User: The target is a Mur ligase domain-containing protein from Peribacillus.

Target sequence: MLLKDIWKEAINRDLPKDVEHISIAAVTDNSKEIKKGYLFVAVAGYKSDGHNYIKDAIRLGASAVIGNRDIKGLEVPYLRVKNSRKALGLIAKRFYGDPSKK

Starting nanobody, numbered sequentially along the chain: EVQLVESGGGLVQTGDSLRLSCAASGSISSMDYAAWFRQAPGKQRELVARVYSTGSIEYADFAKVRFTISRDTAKQTVYLQMSSLRPEDTAVYYCAVHIKGDRYWGQGTQVTVSS

Computed backbone of the complex, before any changes:
């Protein structure tokens, strides 16, 4: 699934054309679940901040990263959003369907 | 698997120009982006420039005026044209290409700029 298709319907903001055609196999906020082609969403959780695991996620195969902090020079494209938890929820709905799914 | 081999590095004087080349063993026409990174002794590796499949380019601040990244997908090659070189540009320069979830790195080429 292309990043532009996820972004357009999940997040009502312009996506840079540069990253529109990046292929995304899945999305997760857990860096240990990252496999080749995944989108890592850095979210500050109850006990930890996902931004601390961005380099691990890239090493495991993340093709792009979303977060809410100002980060530069990553080995993969980085997309900054206001609320990465909201972005994760919207993107996951697009990827995995309705939350009422069994 | 794509292998990347950098070339064009060497010892040059302040003010000189160099063109680095990164030859790929496979097709890069379907790449998401290609990039050059550099690592000076005792420093972290840092982005120099990235070119996307759209043709858009991202430069580090130090590279914006003096360096140009480009690619030739017919020749499976990525270039870094460096001008007005300074001693602080001394580093190992690495090529990287991202293709459909895979990232490939070269072994690096040394650039040394003397006063």
């Amino acid at each position: 699934m292309l990043l532009k298709d996820i972004w357009k319907e999940a997040i009502n903001r312009d996506l840079p054309k540069d990253v529109e055609h990046i292929s995304i196999a899945a999305v997760t906020d857990n860096s240990k679940e990252i496999k080749k082609g995944y989108l890592f969403v850095a979210v500050a959780g109850y006990k930890s901040d996902g931004h601390n695991y961005i380099k691990d996620a890239i090493r495991l195969g993340a093709s792009a990263v979303i977060g809410n902090r100002d980060i530069k020079g990553l080995e993969v494209p980085y997309l900054r959003v206001k609320n990465s938890r909201k972005a994760l929820g919207l993107i996951a709905k697009r990827f995995y369907g309705d939350p009422s799914k069994k | 698997e794509v292998q990347l081999v950098e070339s064009g590095g060497g010892l040059v004087q302040t003010g000189d120009s160099l063109r680095l080349s990164c030859a790929a063993s496979g097709s890069i026409s379907s790449m998401d982006y290609a990039a050059w990174f550099r690592q000076a002794p005792g420093k972290q590796r840092e982005l120099v420039a990235r070119v996307y499949s759209t043709g858009s380019i991202e430069y580090a601040d130090f590279a914006k005026v003096r360096f140009t990244i480009s690619r030739d997908t017919a020749k499976q090659t990525v270039y870094l044209q460096m001008s007005s070189l300074r001693p602080e540009d001394t580093a190992v320069y690495y090529c990287a290409v991202h293709i459909k979830g895979d990232r490939y790195w070269g072994q690096g080429t040394q650039v040394t700029v003397s006063s």

Reply: All structures and binding effects here come from computation rather than measurement.

User: What happens on changing the binder's arginine 50 to lysine?

Reply: The swap is computed to be unfavorable, so the starting design remains the template. Arg50, in CDR2, hydrogen-bonds to the backbone of the target's Leu74, while the lysine variant cannot be placed reliably. Since both residues are positive, arginine's longer reach or branched hydrogen-bonding group probably matters.

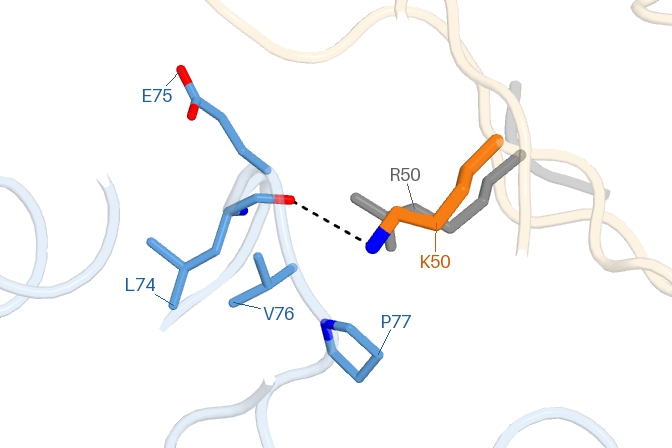
Arginine 50 to lysine near target Leu74 and Glu75, with the old side chain gray, the new one orange and target residues blue. Here and below, any dashes link polar atoms that lie close in one sampled model; the description keeps to bonds found in a majority of the models.

User: What about serine 53 to arginine with serine 56 to glycine?

Reply: This CDR2 pair is computed to be favorable and becomes the template. Ser53 has no consistent partner, whereas Arg53 grazes the target's His21. Gly56 gives up serine's hydrogen bond to target Asp18, keeping only a light contact, and the binder's Tyr52 gains packing against target Pro77. The loop may settle better, though neither swap can be credited alone.

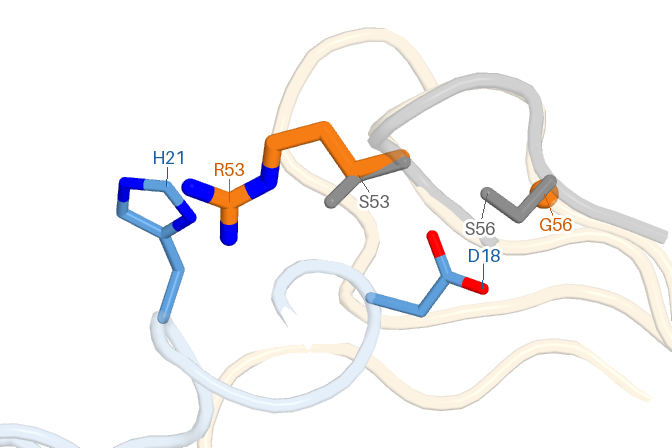
Serine 53 to arginine and serine 56 to glycine, with target Asp18 and His21.

User: And arginine 50 to phenylalanine plus glycine 56 to leucine?

Reply: Together they are computed to be strongly unfavorable, and the binding arrangement becomes uncertain. Phenylalanine cannot make arginine's hydrogen bond to the target's Leu74 backbone, and leucine adds nonpolar bulk beside the target's charged Asp18. Either could be responsible.

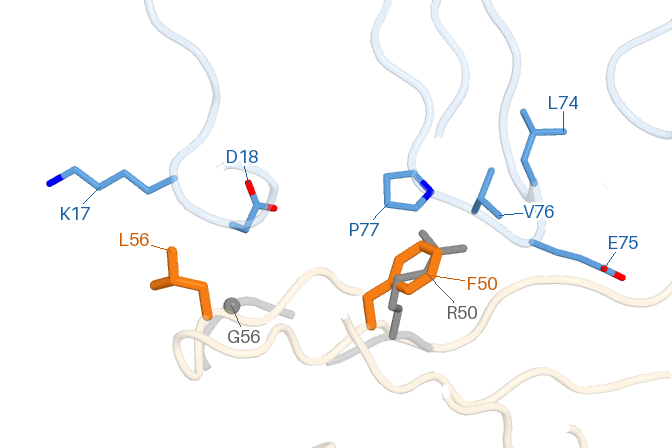
Arginine 50 to phenylalanine and glycine 56 to leucine, with target Asp18 and Leu74 to Pro77.

User: How does tyrosine 52 to leucine fare?

Reply: It is computed to be very unfavorable. In CDR2, Tyr52 rests against the target's Asp18, Val19 and Pro77, bridging separate loops. No dependable complex emerges with leucine, which suggests that a shorter, branched side chain cannot replace the broad ring.

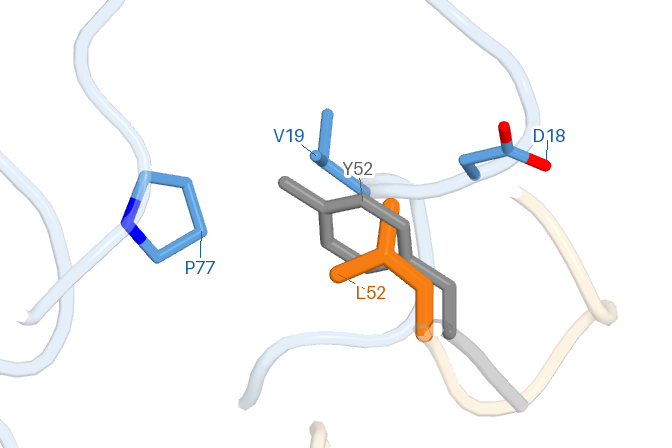
Tyrosine 52 to leucine, with target Asp18, Val19 and Pro77.

User: Suppose we change arginine 50 to isoleucine and arginine 53 to phenylalanine?

Reply: That combination is computed to be highly unfavorable, with no trustworthy placement. It removes the side chain that bonds to target Leu74 and the one that brushes target His21. Losing Arg50 is a plausible cause, given the lysine result, but Phe53 may contribute.

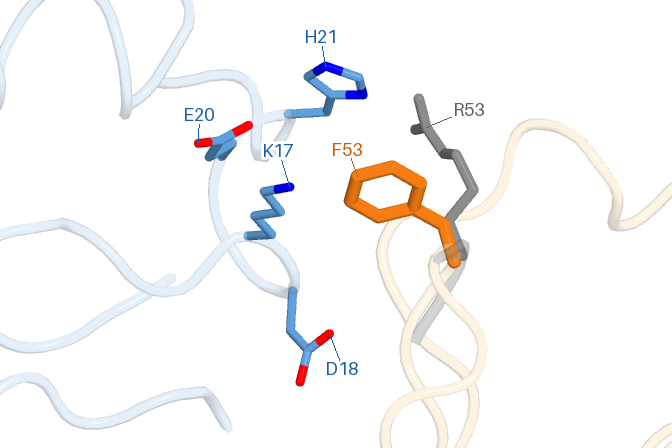
Arginine 53 to phenylalanine, with target Lys17, Asp18, Glu20 and His21.

User: What comes of glycine 56 to arginine with aspartate 102 to glutamine?

Reply: The variant is computed to be unfavorable. Asp102, in CDR3, lies against the target's Lys36 and forms a salt bridge that neutral glutamine cannot make. Arg56 might in principle pair with target Asp18, but the model is too uncertain to show any such compensation.

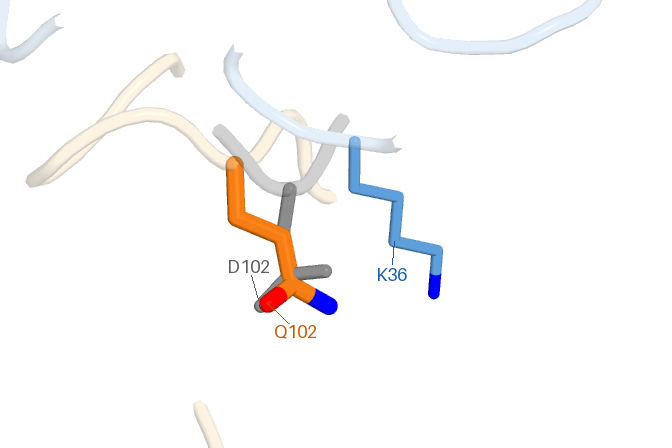
Aspartate 102 to glutamine, beside target Lys36.

User: And tyrosine 52 to histidine?

Reply: Histidine is computed to be unfavorable here, though less severely than leucine, and its contacts are unresolved. A flat ring may preserve something of tyrosine's fit against target Asp18, Val19 and Pro77, but this one is smaller and more polar.

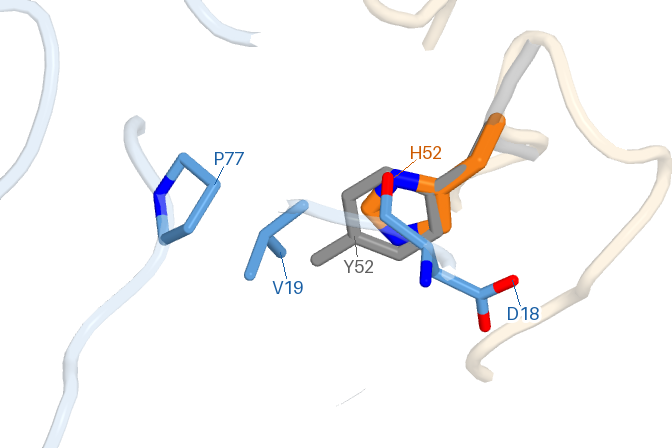
Tyrosine 52 to histidine, with target Asp18, Val19 and Pro77.

User: What does isoleucine 57 to histidine do?

Reply: It is computed to be about neutral, and the template stays. Ile57, in CDR2, makes no lasting contact, and histidine only skims the target's Asp18. Meanwhile the binder's Tyr33 gains packing with target Ile22 and loses a hydrogen bond to the target's Glu75 backbone. Position 57 appears peripheral.

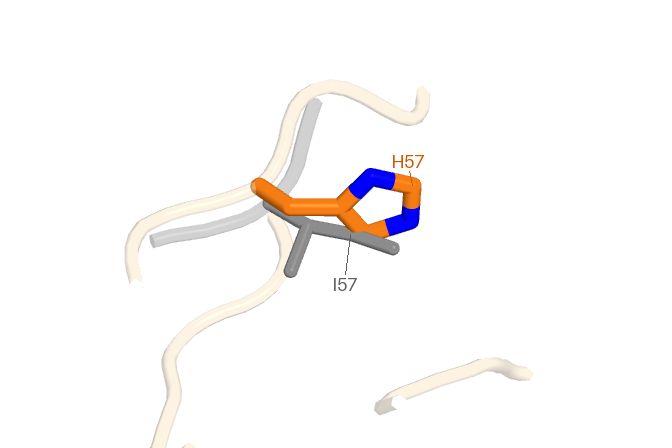
Isoleucine 57 to histidine, with no target residue close enough to draw.

User: How about histidine 98 to glutamine?

Reply: This swap is computed to be favorable and is carried forward. Both side chains at this CDR3 position sit against the target's Ser63 and hydrogen-bond to it, but glutamine bonds to its backbone. The flexible amide may find a better geometry than the rigid ring.

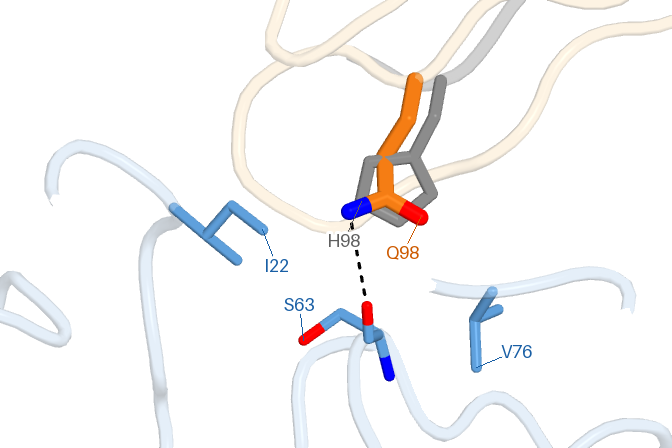
Histidine 98 to glutamine, with target Ile22, Ser63 and Val76.

User: What if we combine glycine 56 to tyrosine with aspartate 102 to asparagine?

Reply: The result is computed to be strongly unfavorable, and the binder has no clear position. In this template, Gly56 only brushes target Asp18 and Asp102 only brushes target Lys36, so lost contacts explain little. A bulky ring may disturb CDR2, or the missing negative charge may matter.

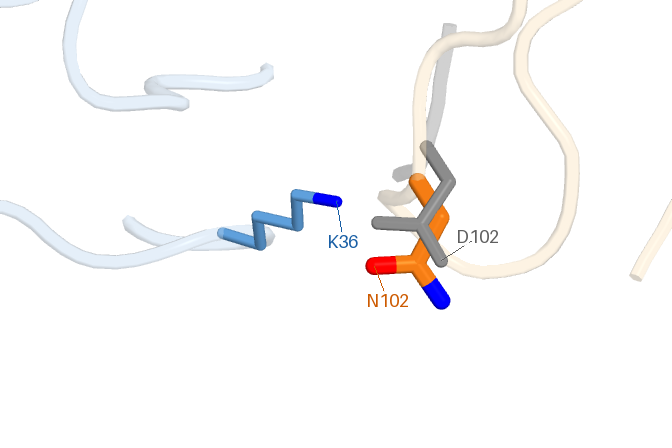
Aspartate 102 to asparagine, beside target Lys36.

User: And aspartate 32 to leucine with tyrosine 52 to phenylalanine?

Reply: These are computed to be very unfavorable together, leaving no reliable picture of the complex. Asp32, in CDR1, lies against the target's Ile22, and leucine removes its charge. Phe52 retains the ring that meets target Asp18, Val19 and Pro77 but lacks the hydroxyl. This variant cannot separate those effects.

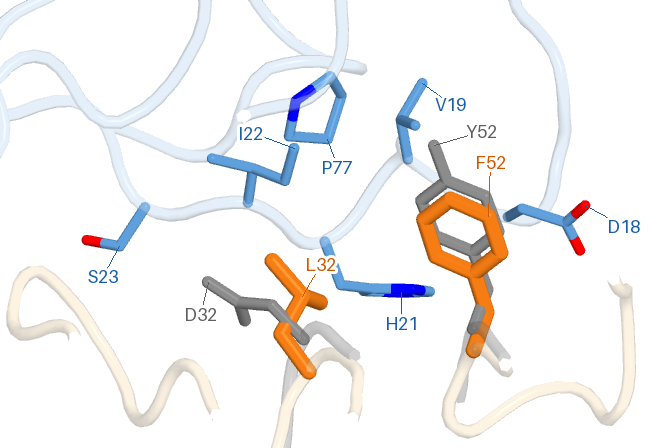
Aspartate 32 to leucine and tyrosine 52 to phenylalanine, with target Asp18, Val19, Ile22 and Pro77.

User: What about threonine 54 to isoleucine and glycine 101 to aspartate?

Reply: The pair is computed to be highly unfavorable, and its docking is uncertain. Thr54, in CDR2, nestles against target Asp18 and hydrogen-bonds to it, which isoleucine's side chain cannot do. Gly101, in CDR3, lightly meets target Ser23, Gly37, Gly61 and Ser63, where a charge might be awkward to bury.

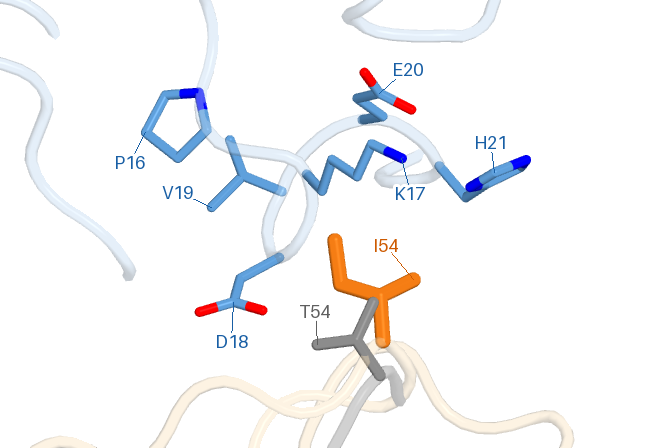
Threonine 54 to isoleucine, laid onto the earlier design's pose, with target Pro16 to His21.

User: What does aspartate 32 to leucine do alone?

Reply: On its own it is computed to be strongly unfavorable. Leucine still contacts the target's Ile22, but the binder's Gln98 loses its hydrogen bond and packing with target Ser63. Aspartate may help arrange the binder's loops, although the contacts do not fully explain so large a drop. This swap could account for the earlier result with Phe52, whose own effect remains unknown.

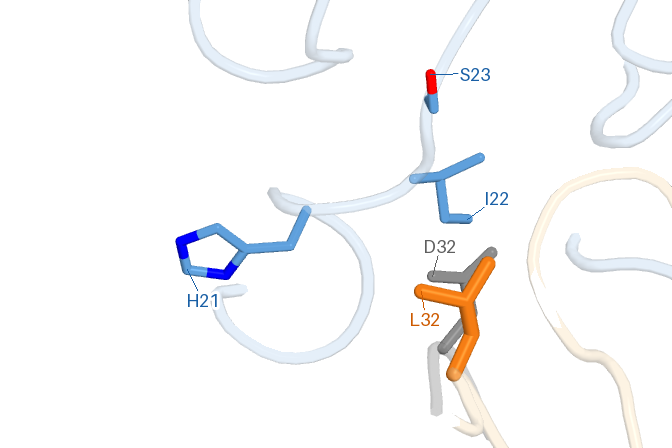
Aspartate 32 to leucine, with target His21, Ile22 and Ser23.

User: And isoleucine 99 to leucine with glycine 101 to methionine?

Reply: This CDR3 variant is computed to be favorable and becomes the template. Position 99 has no steady target contact with either residue. Where glycine made only glancing contacts, Met101 lies along the target's Ser23, Ile24, Ala25, Lys36 and Gly37, although the binder's Gln98 loses its hold on target Ser63. Methionine's long, flexible chain is the likelier source of the gain, but it is not tested alone.

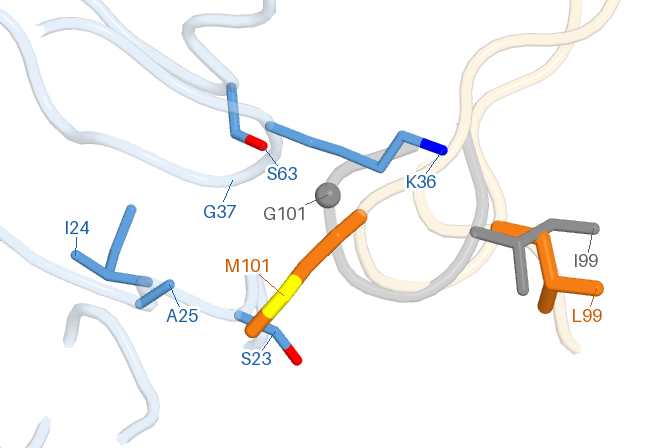
Isoleucine 99 to leucine and glycine 101 to methionine, with target Ser23 to Ala25, Lys36, Gly37 and Ser63.

User: How does tyrosine 33 to aspartate turn out?

Reply: Aspartate is computed to be very unfavorable. Tyr33, in CDR1, leans on target Pro77 and hydrogen-bonds to the target's Glu75 backbone, whereas Asp33 hardly reaches Pro77. The binder also loses Asp32's contact with Ile22 and Arg103's salt bridge to Glu75. A short, negative side chain probably covers the proline poorly and may repel the glutamate.

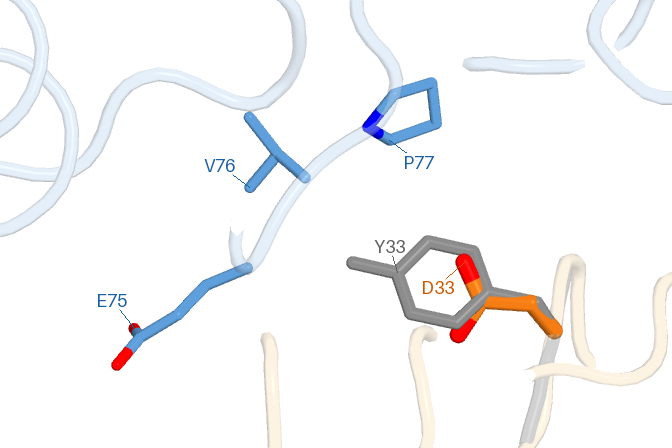
Tyrosine 33 to aspartate, with target Glu75, Val76 and Pro77.

User: And tyrosine 33 to phenylalanine?

Reply: That swap is computed to be favorable, and the template adopts it. Phe33 gives up the backbone hydrogen bond but fits against the target's Val76 as well as Pro77. The binder's Gln98 regains its contacts with target Ser63, while Arg103 loses its salt bridge to target Glu75. Nonpolar coverage seems more valuable here than the hydroxyl.

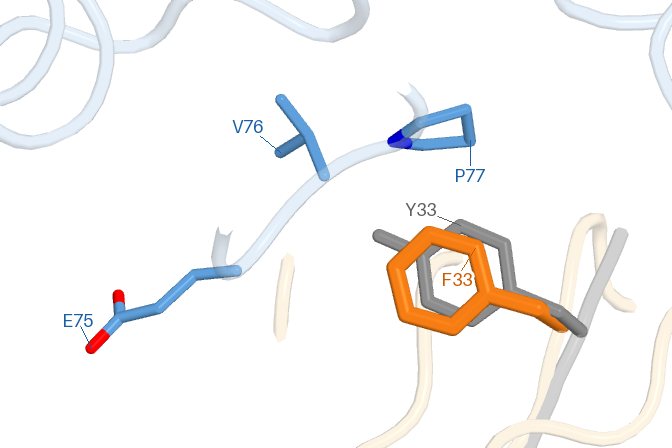
Tyrosine 33 to phenylalanine, with target Glu75, Val76 and Pro77.

User: What happens with arginine 50 to lysine and tyrosine 52 to glycine?

Reply: They are computed to be strongly unfavorable, with no convincing arrangement on the target. Arg50 in the template bonds to the backbones of target Leu74 and Glu75, and glycine removes the entire ring resting on target Asp18, Val19 and Pro77. Single swaps at each position hurt earlier, so both probably contribute.

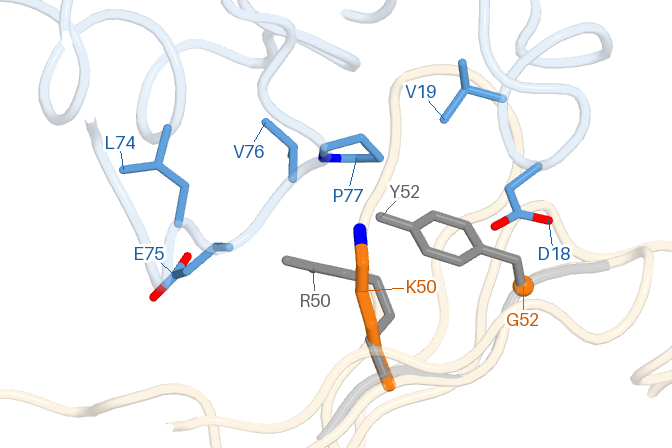
Arginine 50 to lysine and tyrosine 52 to glycine, laid onto the earlier design's pose, with target Asp18, Val19 and Leu74 to Pro77.

User: And tyrosine 52 to asparagine with glycine 56 to aspartate?

Reply: This variant is computed to be highly unfavorable, and its contacts cannot be assigned. Asparagine is probably too small and polar to cover target Val19 and Pro77 as tyrosine does. Asp56 also brings a negative charge near the target's Asp18, which could add repulsion.

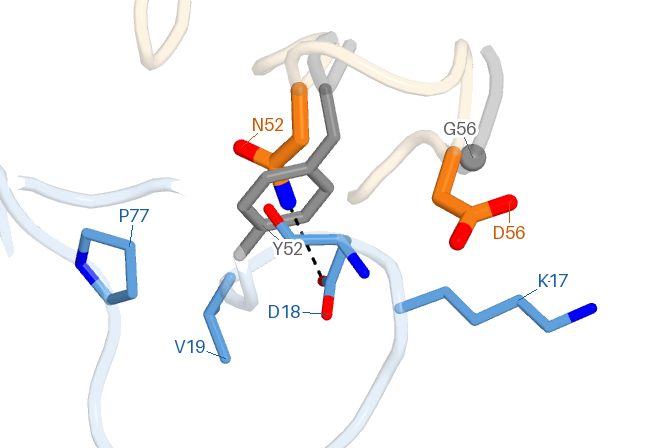
Tyrosine 52 to asparagine and glycine 56 to aspartate, with target Lys17, Asp18, Val19 and Pro77.

User: What about phenylalanine 33 to tyrosine with methionine 101 to isoleucine?

Reply: The combination is computed to be unfavorable. Tyr33 keeps target Pro77 but loses Val76, while the shorter Ile101 keeps target Ser23, Lys36 and Gly37 but misses Ile24 and Ala25. The binder's Arg103 gains a hydrogen bond to the Glu75 backbone, but its Gln98 loses Ser63 and its Asp61 loses a salt bridge to target Lys72. Tyrosine already trailed phenylalanine, so isoleucine's share is unclear.

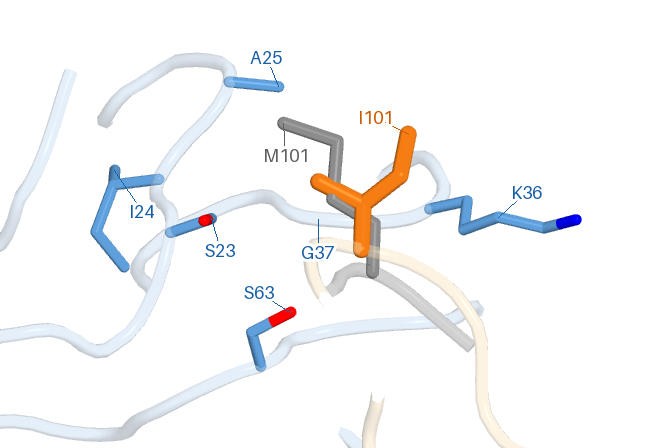
Methionine 101 to isoleucine, with target Ser23 to Ala25, Lys36, Gly37 and Ser63.

User: Which design is best overall?

Reply: It is the template carrying Phe33, Arg53, Gly56, Gln98, Leu99 and Met101. It is predicted to bind far better than the starting design, with a confidently modelled interface.

Final sequence: EVQLVESGGGLVQTGDSLRLSCAASGSISSMDFAAWFRQAPGKQRELVARVYRTGGIEYADFAKVRFTISRDTAKQTVYLQMSSLRPEDTAVYYCAVQLKMDRYWGQGTQVTVSS

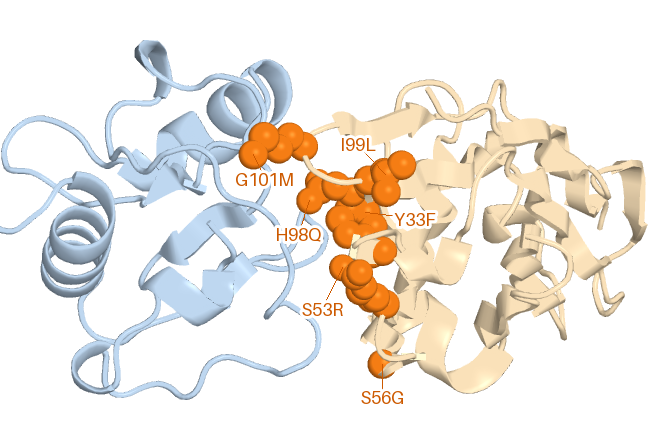
The whole final complex, with the target pale blue, the binder pale orange and side chains that differ from the start as orange spheres.

User: What does this target want from a binder?

Reply: The predictions favor aromatic rings around the target's Pro77: the binder's Phe33 also covers Val76, and its Tyr52 reaches Asp18 and Val19. They favor Arg50 for bonding to the target's Leu74 and Glu75 backbone, Gln98 for its Ser63 backbone, and Asp32 beside its Ile22.

Paired swaps give less certain support to a long, nonpolar Met101 along target Ser23 to Ala25, a hydrogen-bonding Thr54 and small Gly56 by Asp18, Arg53 by His21, and a negative Asp102 by Lys36. The binder's framework residues Phe37, Arg45 and Trp105 surround target Glu75, but remain untested.

The predictions argue against lysine at binder position 50, smaller side chains such as leucine or histidine at 52, aspartate at 33 and leucine at 32. Larger residues at 56 also warrant caution, though they are only ever tested alongside other swaps.